Interviewer: An isoleucine sits among lysines on a short helix of our target, dihydroorotase from Aquimarina, facing a 70-residue minibinder.

The target is: MKKILIFALLSFFIAKGHGNTSNAQDPIEVGDILVIGKPSAQQYQHIHFPKTNFIIKKGGIPNYKSLIGERVIVTEVAQDKEGNRKITLKREDGRKFFNSISRVKINLEKALENKEVVLVR

The starting binder is: SKMEALFERIWNEELKPDEPEEYEVDPAQEPENYRQSFKNFQRFYSEVPGLESYSDKEVLDLFIAWLQSL

Folding the sequences together gives this model.
Amino acid sequence: MKKILIFALLSFFIAKGHGNTSNAQDPIEVGDILVIGKPSAQQYQHIHFPKTNFIIKKGGIPNYKSLIGERVIVTEVAQDKEGNRKITLKREDGRKFFNSISRVKINLEKALENKEVVLVR
Amino acid sequence: SKMEALFERIWNEELKPDEPEEYEVDPAQEPENYRQSFKNFQRFYSEVPGLESYSDKEVLDLFIAWLQSL
């Protein structure tokens, strides 16, 4: 009885094919990986890093260029009234941004458009 | 000393955060990291001629540029 039930349950999941459909272009989910690119101006415009004085006052090092090419993980996805997605990021390796900041927010659509982040799957 | 006074003036008067407090920051942060960084900066720039004529803001700008090069 239990062997038959377990087998039927596994067959049921396999037949559904849940969650394996790839759509790398549209839904951003918690756990997705991005790579930090170059700032689109003198400073990042769409990654909301704190300014240098704030970082220093918190005991950090504002070495923004050291983040280029670094991997980050989506920890939260929120949408504002206008449909713009604000995404919260942490570093994949567990380190803090600038030795001081655990998470930062981005305007996802604009950050992707201006190549301040790139989606990696 | 003059350098200690400069260090304290920059910490108290020029390093003012102007960001919303929306960032998650480790509450164990302390000014000792700043003190060590500033001491390393002085050692690195100790031979720069004319540095004593710089304003506090100019010294801070140099310090930030140095930190950003790390």

How are replacements judged?

Designer: Every structure and effect here is predicted, with no binding measurements involved. Each round is compared with the parent, the best design so far.

Interviewer: What does Y23->F do in the binder's loop?

Designer: It is predicted to be neutral, so the parent stays. Removing the hydroxyl costs a hydrogen bond to the target's H48 backbone, but the ring still lies against F49, P50, F54 and I101, which apparently suffices.

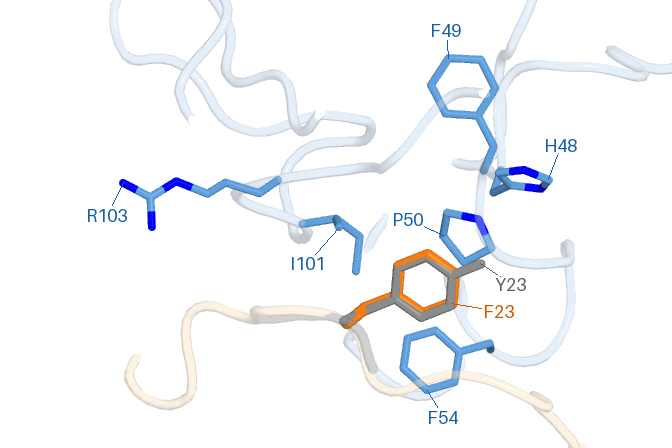
Y23->F near target H48, F49, P50, F54 and I101, with the old side chain gray, the new orange and the target blue. In every panel, a dashed line is a polar contact in that particular model; the description keeps to bonds found in a majority of the models.

Interviewer: And E30->L, in helix 2?

Designer: Predicted binding is weaker. The glutamate only grazes target G59, and the leucine variant cannot be placed reliably, so contacts leave the loss unexplained.

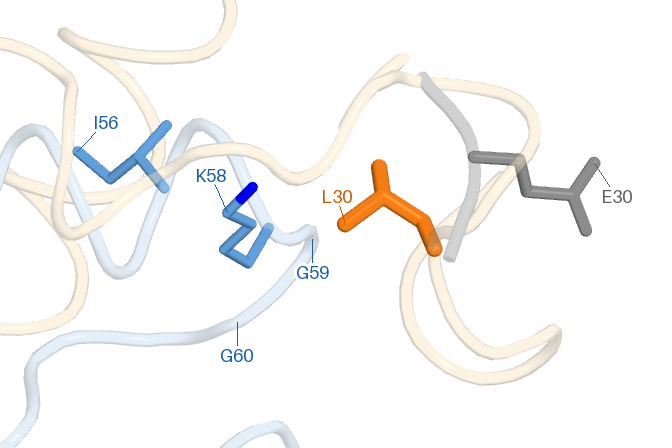
E30->L overlaid on the parent's pose, near target K58 and G59.

Interviewer: What about Q29->T with P31->E?

Designer: The pair is predicted to be strongly deleterious. Neither original helix 2 residue holds a steady target contact, yet the binding arrangement becomes uncertain. Perhaps the start of the helix is disturbed.

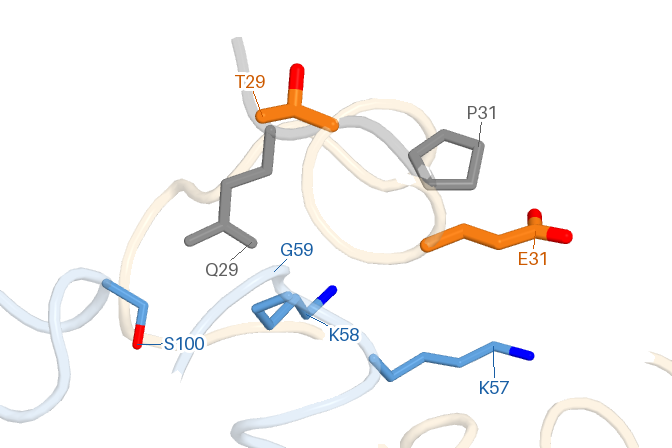
Q29->T and P31->E overlaid on the parent's pose, near target K57, K58 and G59.

Interviewer: Further along that helix, Q36->F?

Designer: This is expected to be a much stronger binder, and it becomes the parent. The glutamine has no steady partner, whereas phenylalanine rests on target G59. Glycine leaves its backbone exposed, which probably suits a flat ring. The binder also shifts: its S37 gains a hydrogen bond to the target's I56 backbone, while its P17 and E19 lose contacts.

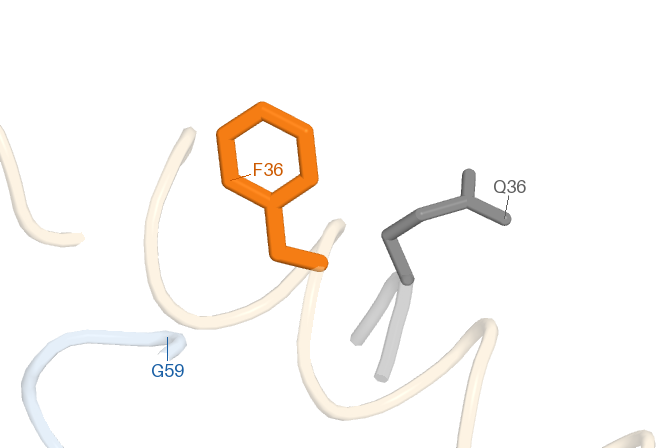
Q36->F beside target G59, with the old binder overlaid on the new pose.

Interviewer: How does V25->A fare in the loop?

Designer: Predicted binding is far weaker. Valine only brushes target F54 in this parent, yet alanine leaves no dependable pose. The branched side chain may brace the loop.

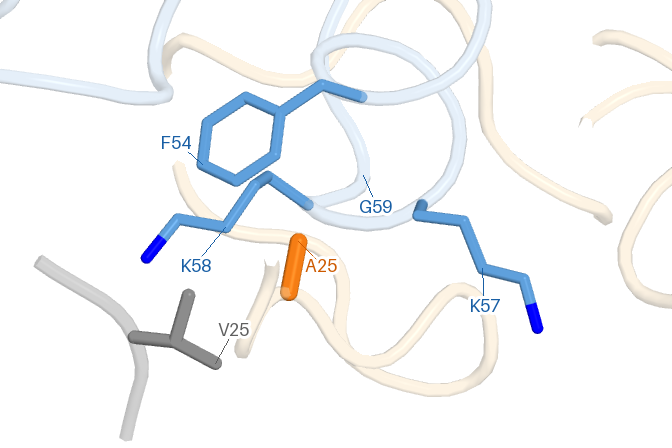
V25->A overlaid on the parent's pose, near target F54 and K58.

Interviewer: And D26->E with S37->L?

Designer: Together they are predicted to be very harmful. The loop's E26 gains a salt bridge to target K96, but position 37 trades its hydrogen bond to target I56 for packing, and binder L67 loses target I56 and P62. Those losses may outweigh the gain.

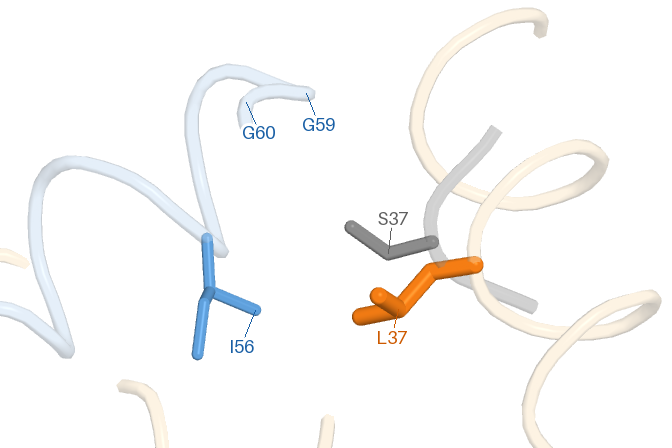
S37->L near target I56, G59 and G60.

Interviewer: What about L15->Y with Q68->V?

Designer: This is expected to be a much weaker binder, with no reliable placement. In the parent, loop residue L15 nestles against target N53, I56 and K57, while Q68 in helix 3 hydrogen-bonds to the target's P62 backbone. Either replacement could be responsible.

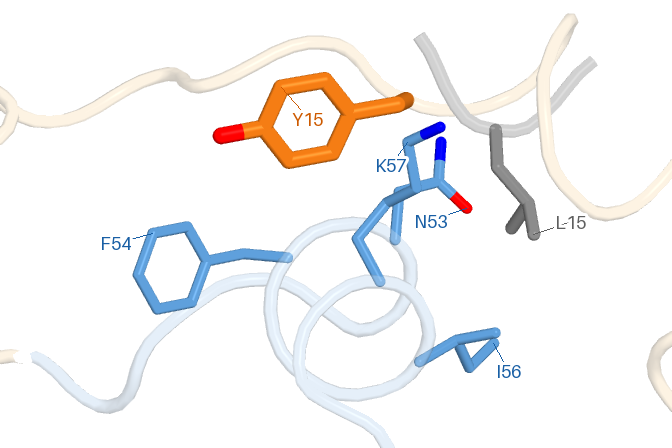
L15->Y near target N53, I56 and K57.

Interviewer: And P31->E with D61->N?

Designer: The pair is predicted to be beneficial and gives the new parent. Neither position, in binder helices 2 and 3, steadily touches the target before or after, so the effect is presumably indirect. Binder Y23 now lies against target K57 and K58 and hydrogen-bonds to the K57 backbone, while binder Q68 loses its hydrogen bond. Neither replacement can be credited alone.

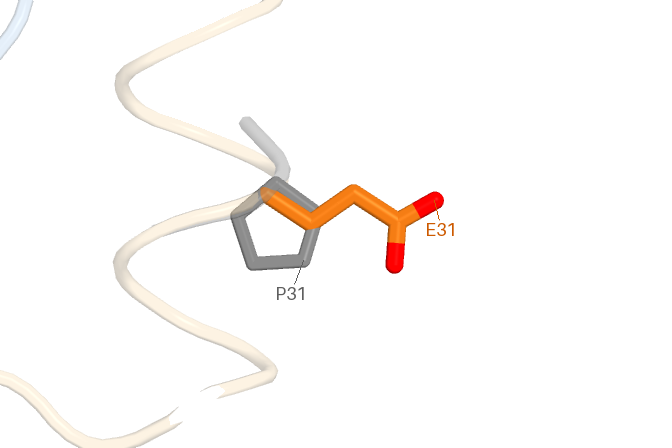
P31->E, with no target residue close enough to draw.

Interviewer: What does S37->W do?

Designer: It is predicted to be strongly deleterious. Tryptophan keeps a hydrogen bond to target I56 and adds packing there and on I61, but binder F36 leaves target G59. Considering the leucine round too, bulk here may displace neighbouring contacts.

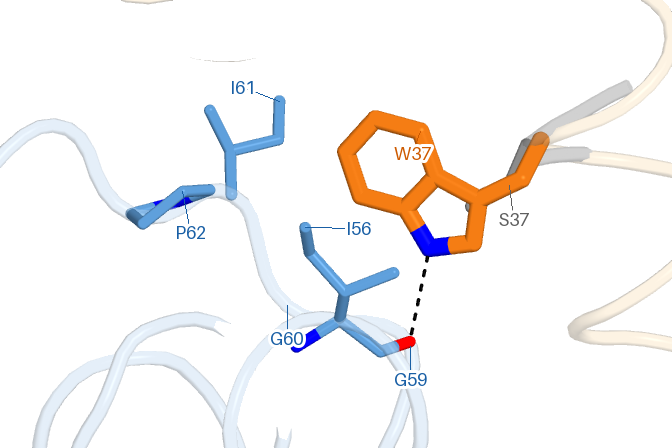
S37->W near target I56, G59 and I61, with the old binder overlaid on the new pose.

Interviewer: And Y23->W?

Designer: Predicted binding is weaker. Tryptophan still meets target F54 and K57, but loses K58 and the hydrogen bond to the K57 backbone. Tyrosine's shape and hydroxyl seem to suit this pose, although the hydroxyl is dispensable in the starting one.

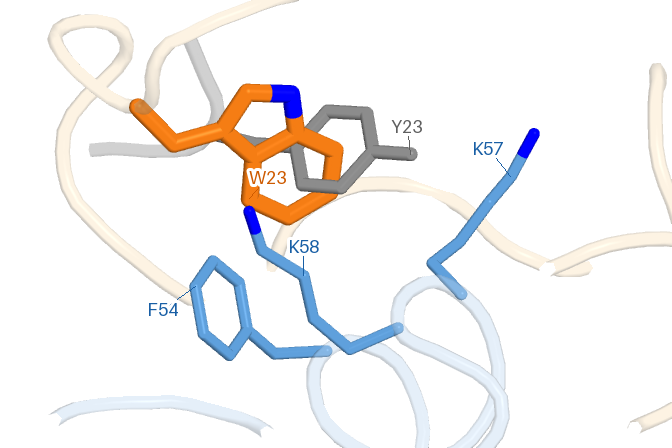
Y23->W beside target F54, K57 and K58.

Interviewer: How about W11->E with P17->Y?

Designer: They are predicted to be very harmful, leaving no trustworthy pose. W11, in helix 1, lies against target K57 and hydrogen-bonds to it through its own backbone, while the loop's P17 only skims the target. Losing either the indole or proline's rigidity could matter.

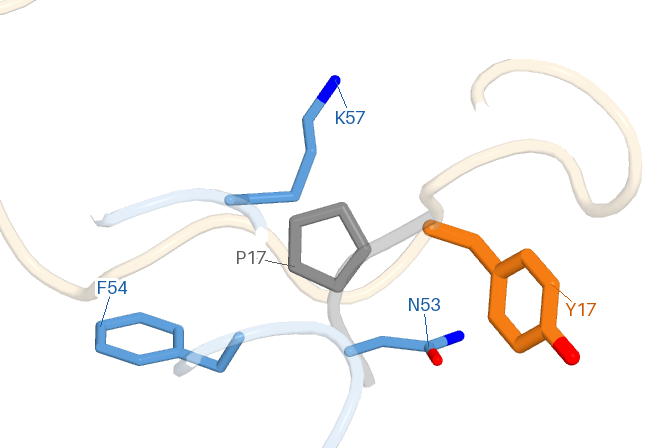
P17->Y overlaid on the parent's pose, near target N53, F54 and K57.

Interviewer: And W11->K alone?

Designer: Predicted binding is far weaker. Lysine hardly reaches target K57, the packing and hydrogen bond disappear, and the binder shifts. A broad ring probably covers that lysine's hydrocarbon stem better than a charged side chain can.

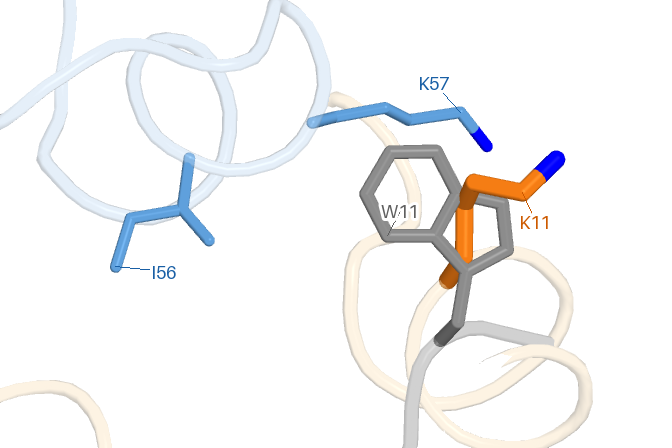
W11->K beside target I56 and K57.

Interviewer: What about E47->R, in helix 2?

Designer: It is predicted to be harmless, though the parent stays. Neither side chain steadily contacts the target, which may explain why reversing the charge matters little.

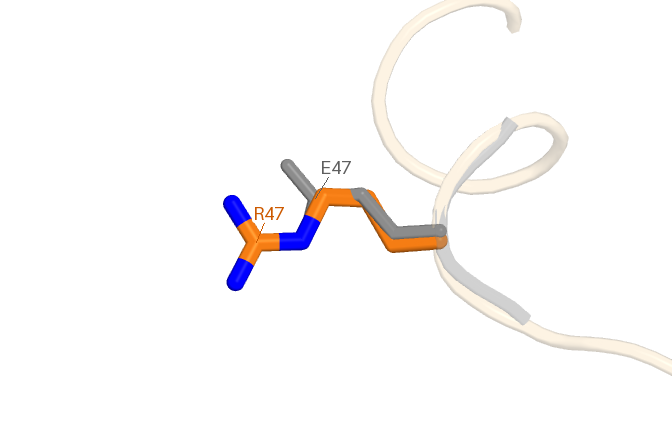
E47->R, with no target residue within drawing range.

Interviewer: And P17->I with E22->I, in the loop?

Designer: This is expected to be a far weaker binder. I17 gains packing against target N53, F54 and K57, while position 22 loses its faint touch on F54. The pose shifts, and binder Y23 loses its hydrogen bond to target K57. The added packing seems to come at its neighbours' expense.

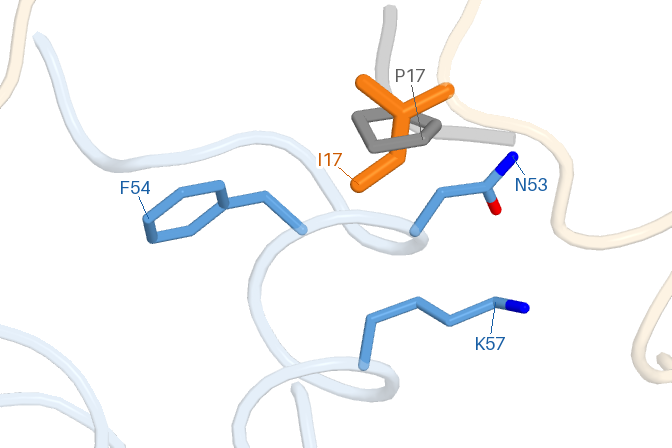
P17->I beside target N53, F54 and K57.

Interviewer: What follows from A5->E with K16->L?

Designer: Predicted binding is much weaker, and the placement is uncertain. A5, in helix 1, has no steady partner, while the loop's K16 bonds to target N53 through its backbone. Leucine has that backbone too, so contacts offer no clear explanation.

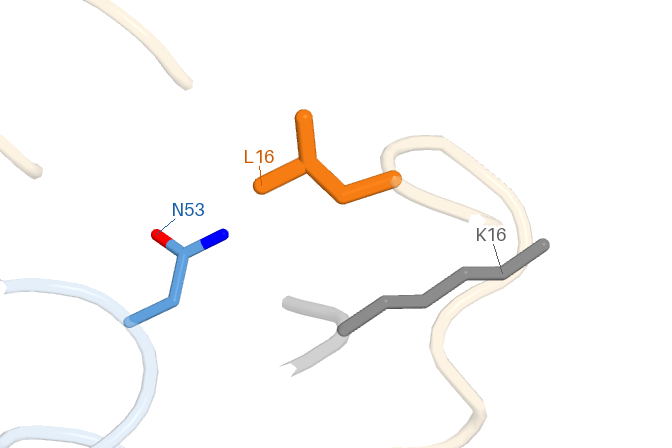
K16->L overlaid on the parent's pose, near target N53.

Interviewer: And L15->R with E19->D?

Designer: These loop replacements are predicted to be strongly deleterious, with no settled pose. E19 only grazes target F54, whereas L15 fits against target N53, I56 and K57. Arginine may be unwelcome beside that lysine, but its effect is not isolated.

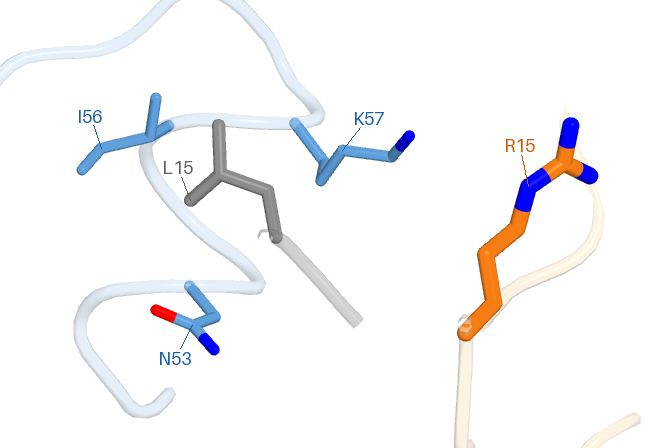
L15->R overlaid on the parent's pose, near target N53, I56 and K57.

Interviewer: Near the binder's C-terminus, Q68->L with L70->N?

Designer: The pair is predicted to be very harmful. L68 keeps contact with target P62 and adds N63, but N70 gives up leucine's contact with target I61. Uncovering that hydrophobic side chain is a plausible cost.

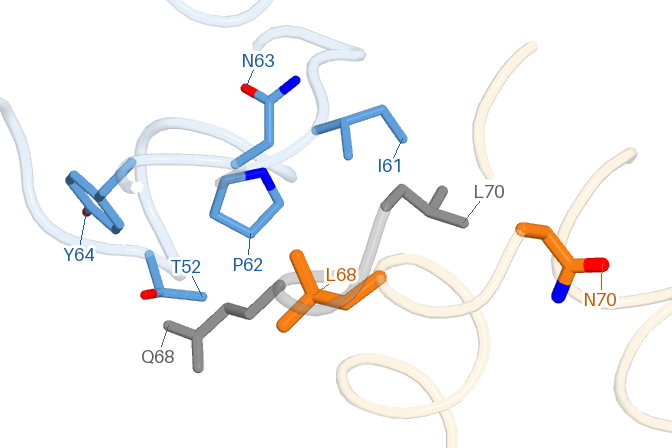
Q68->L and L70->N near target I61, P62 and N63.

Interviewer: What about E14->D, in helix 1?

Designer: It is predicted to be neutral and is not kept. Both acids merely brush target N53, so shortening the side chain apparently costs little.

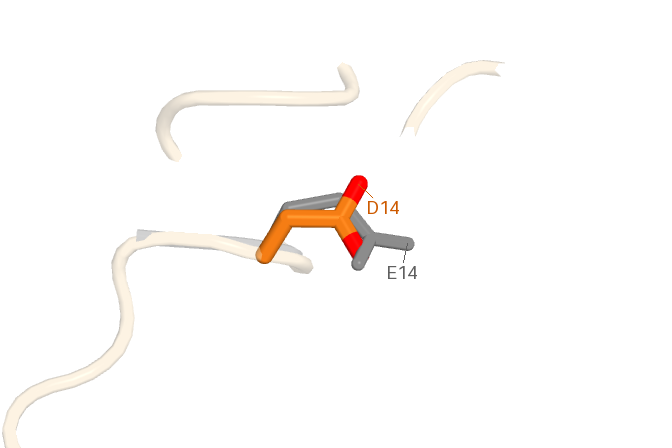
E14->D, with no target residue near enough to show.

Interviewer: And L70->H?

Designer: Predicted binding is weaker. Histidine, like asparagine, loses contact with target I61, and gains elsewhere evidently do not compensate. This suggests the position prefers an aliphatic side chain.

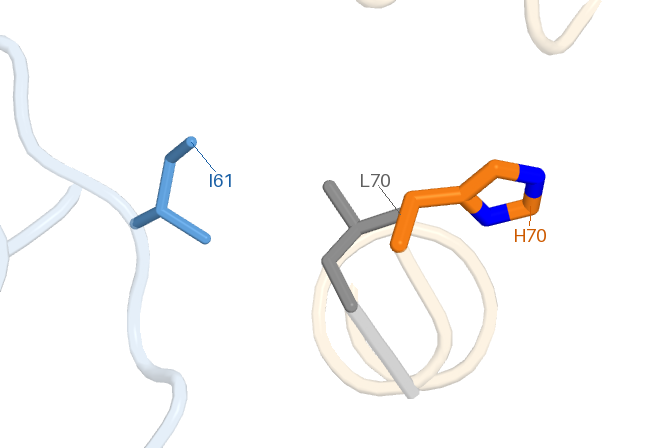
L70->H beside target I61.

Interviewer: Which design is best overall?

Designer: The one carrying Q36->F, P31->E and D61->N. It is expected to bind much more strongly than the start, and its interface is confidently predicted.

Its sequence is: SKMEALFERIWNEELKPDEPEEYEVDPAQEEENYRFSFKNFQRFYSEVPGLESYSDKEVLNLFIAWLQSL

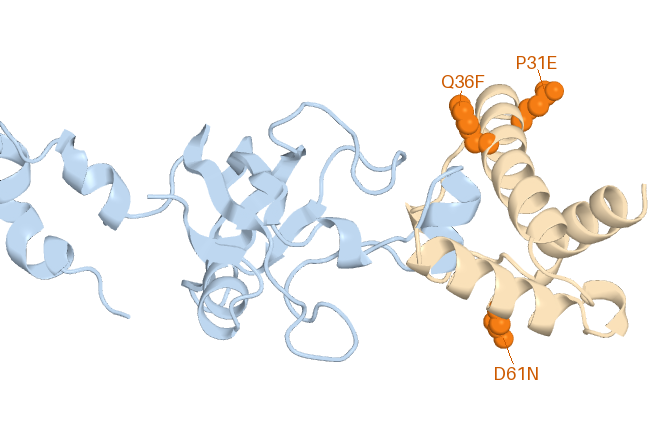
The final complex, with the target pale blue, the binder pale orange and the changed side chains as orange spheres.

Interviewer: So what does this target want from a binder?

Designer: The predictions favor hydrophobic cover over the target's short helix and following loop, plus hydrogen bonds to their backbone. That means binder aromatics at F36 over target G59, W11 against target K57, and Y23 among target F54, K57 and K58. The binder's aliphatic L15, I64 and L67 surround target I56, and its L70 covers target I61. Its small polar S37 and N33 reach the backbone of target I56 and K57, respectively.

They also favor keeping E31 and N61 together in the binder. They argue against bulk at binder position 37, charge at 11, a smaller side chain at 25, leucine at 30, tryptophan at 23 and polar residues at 70. Extra contacts are best judged by what they displace.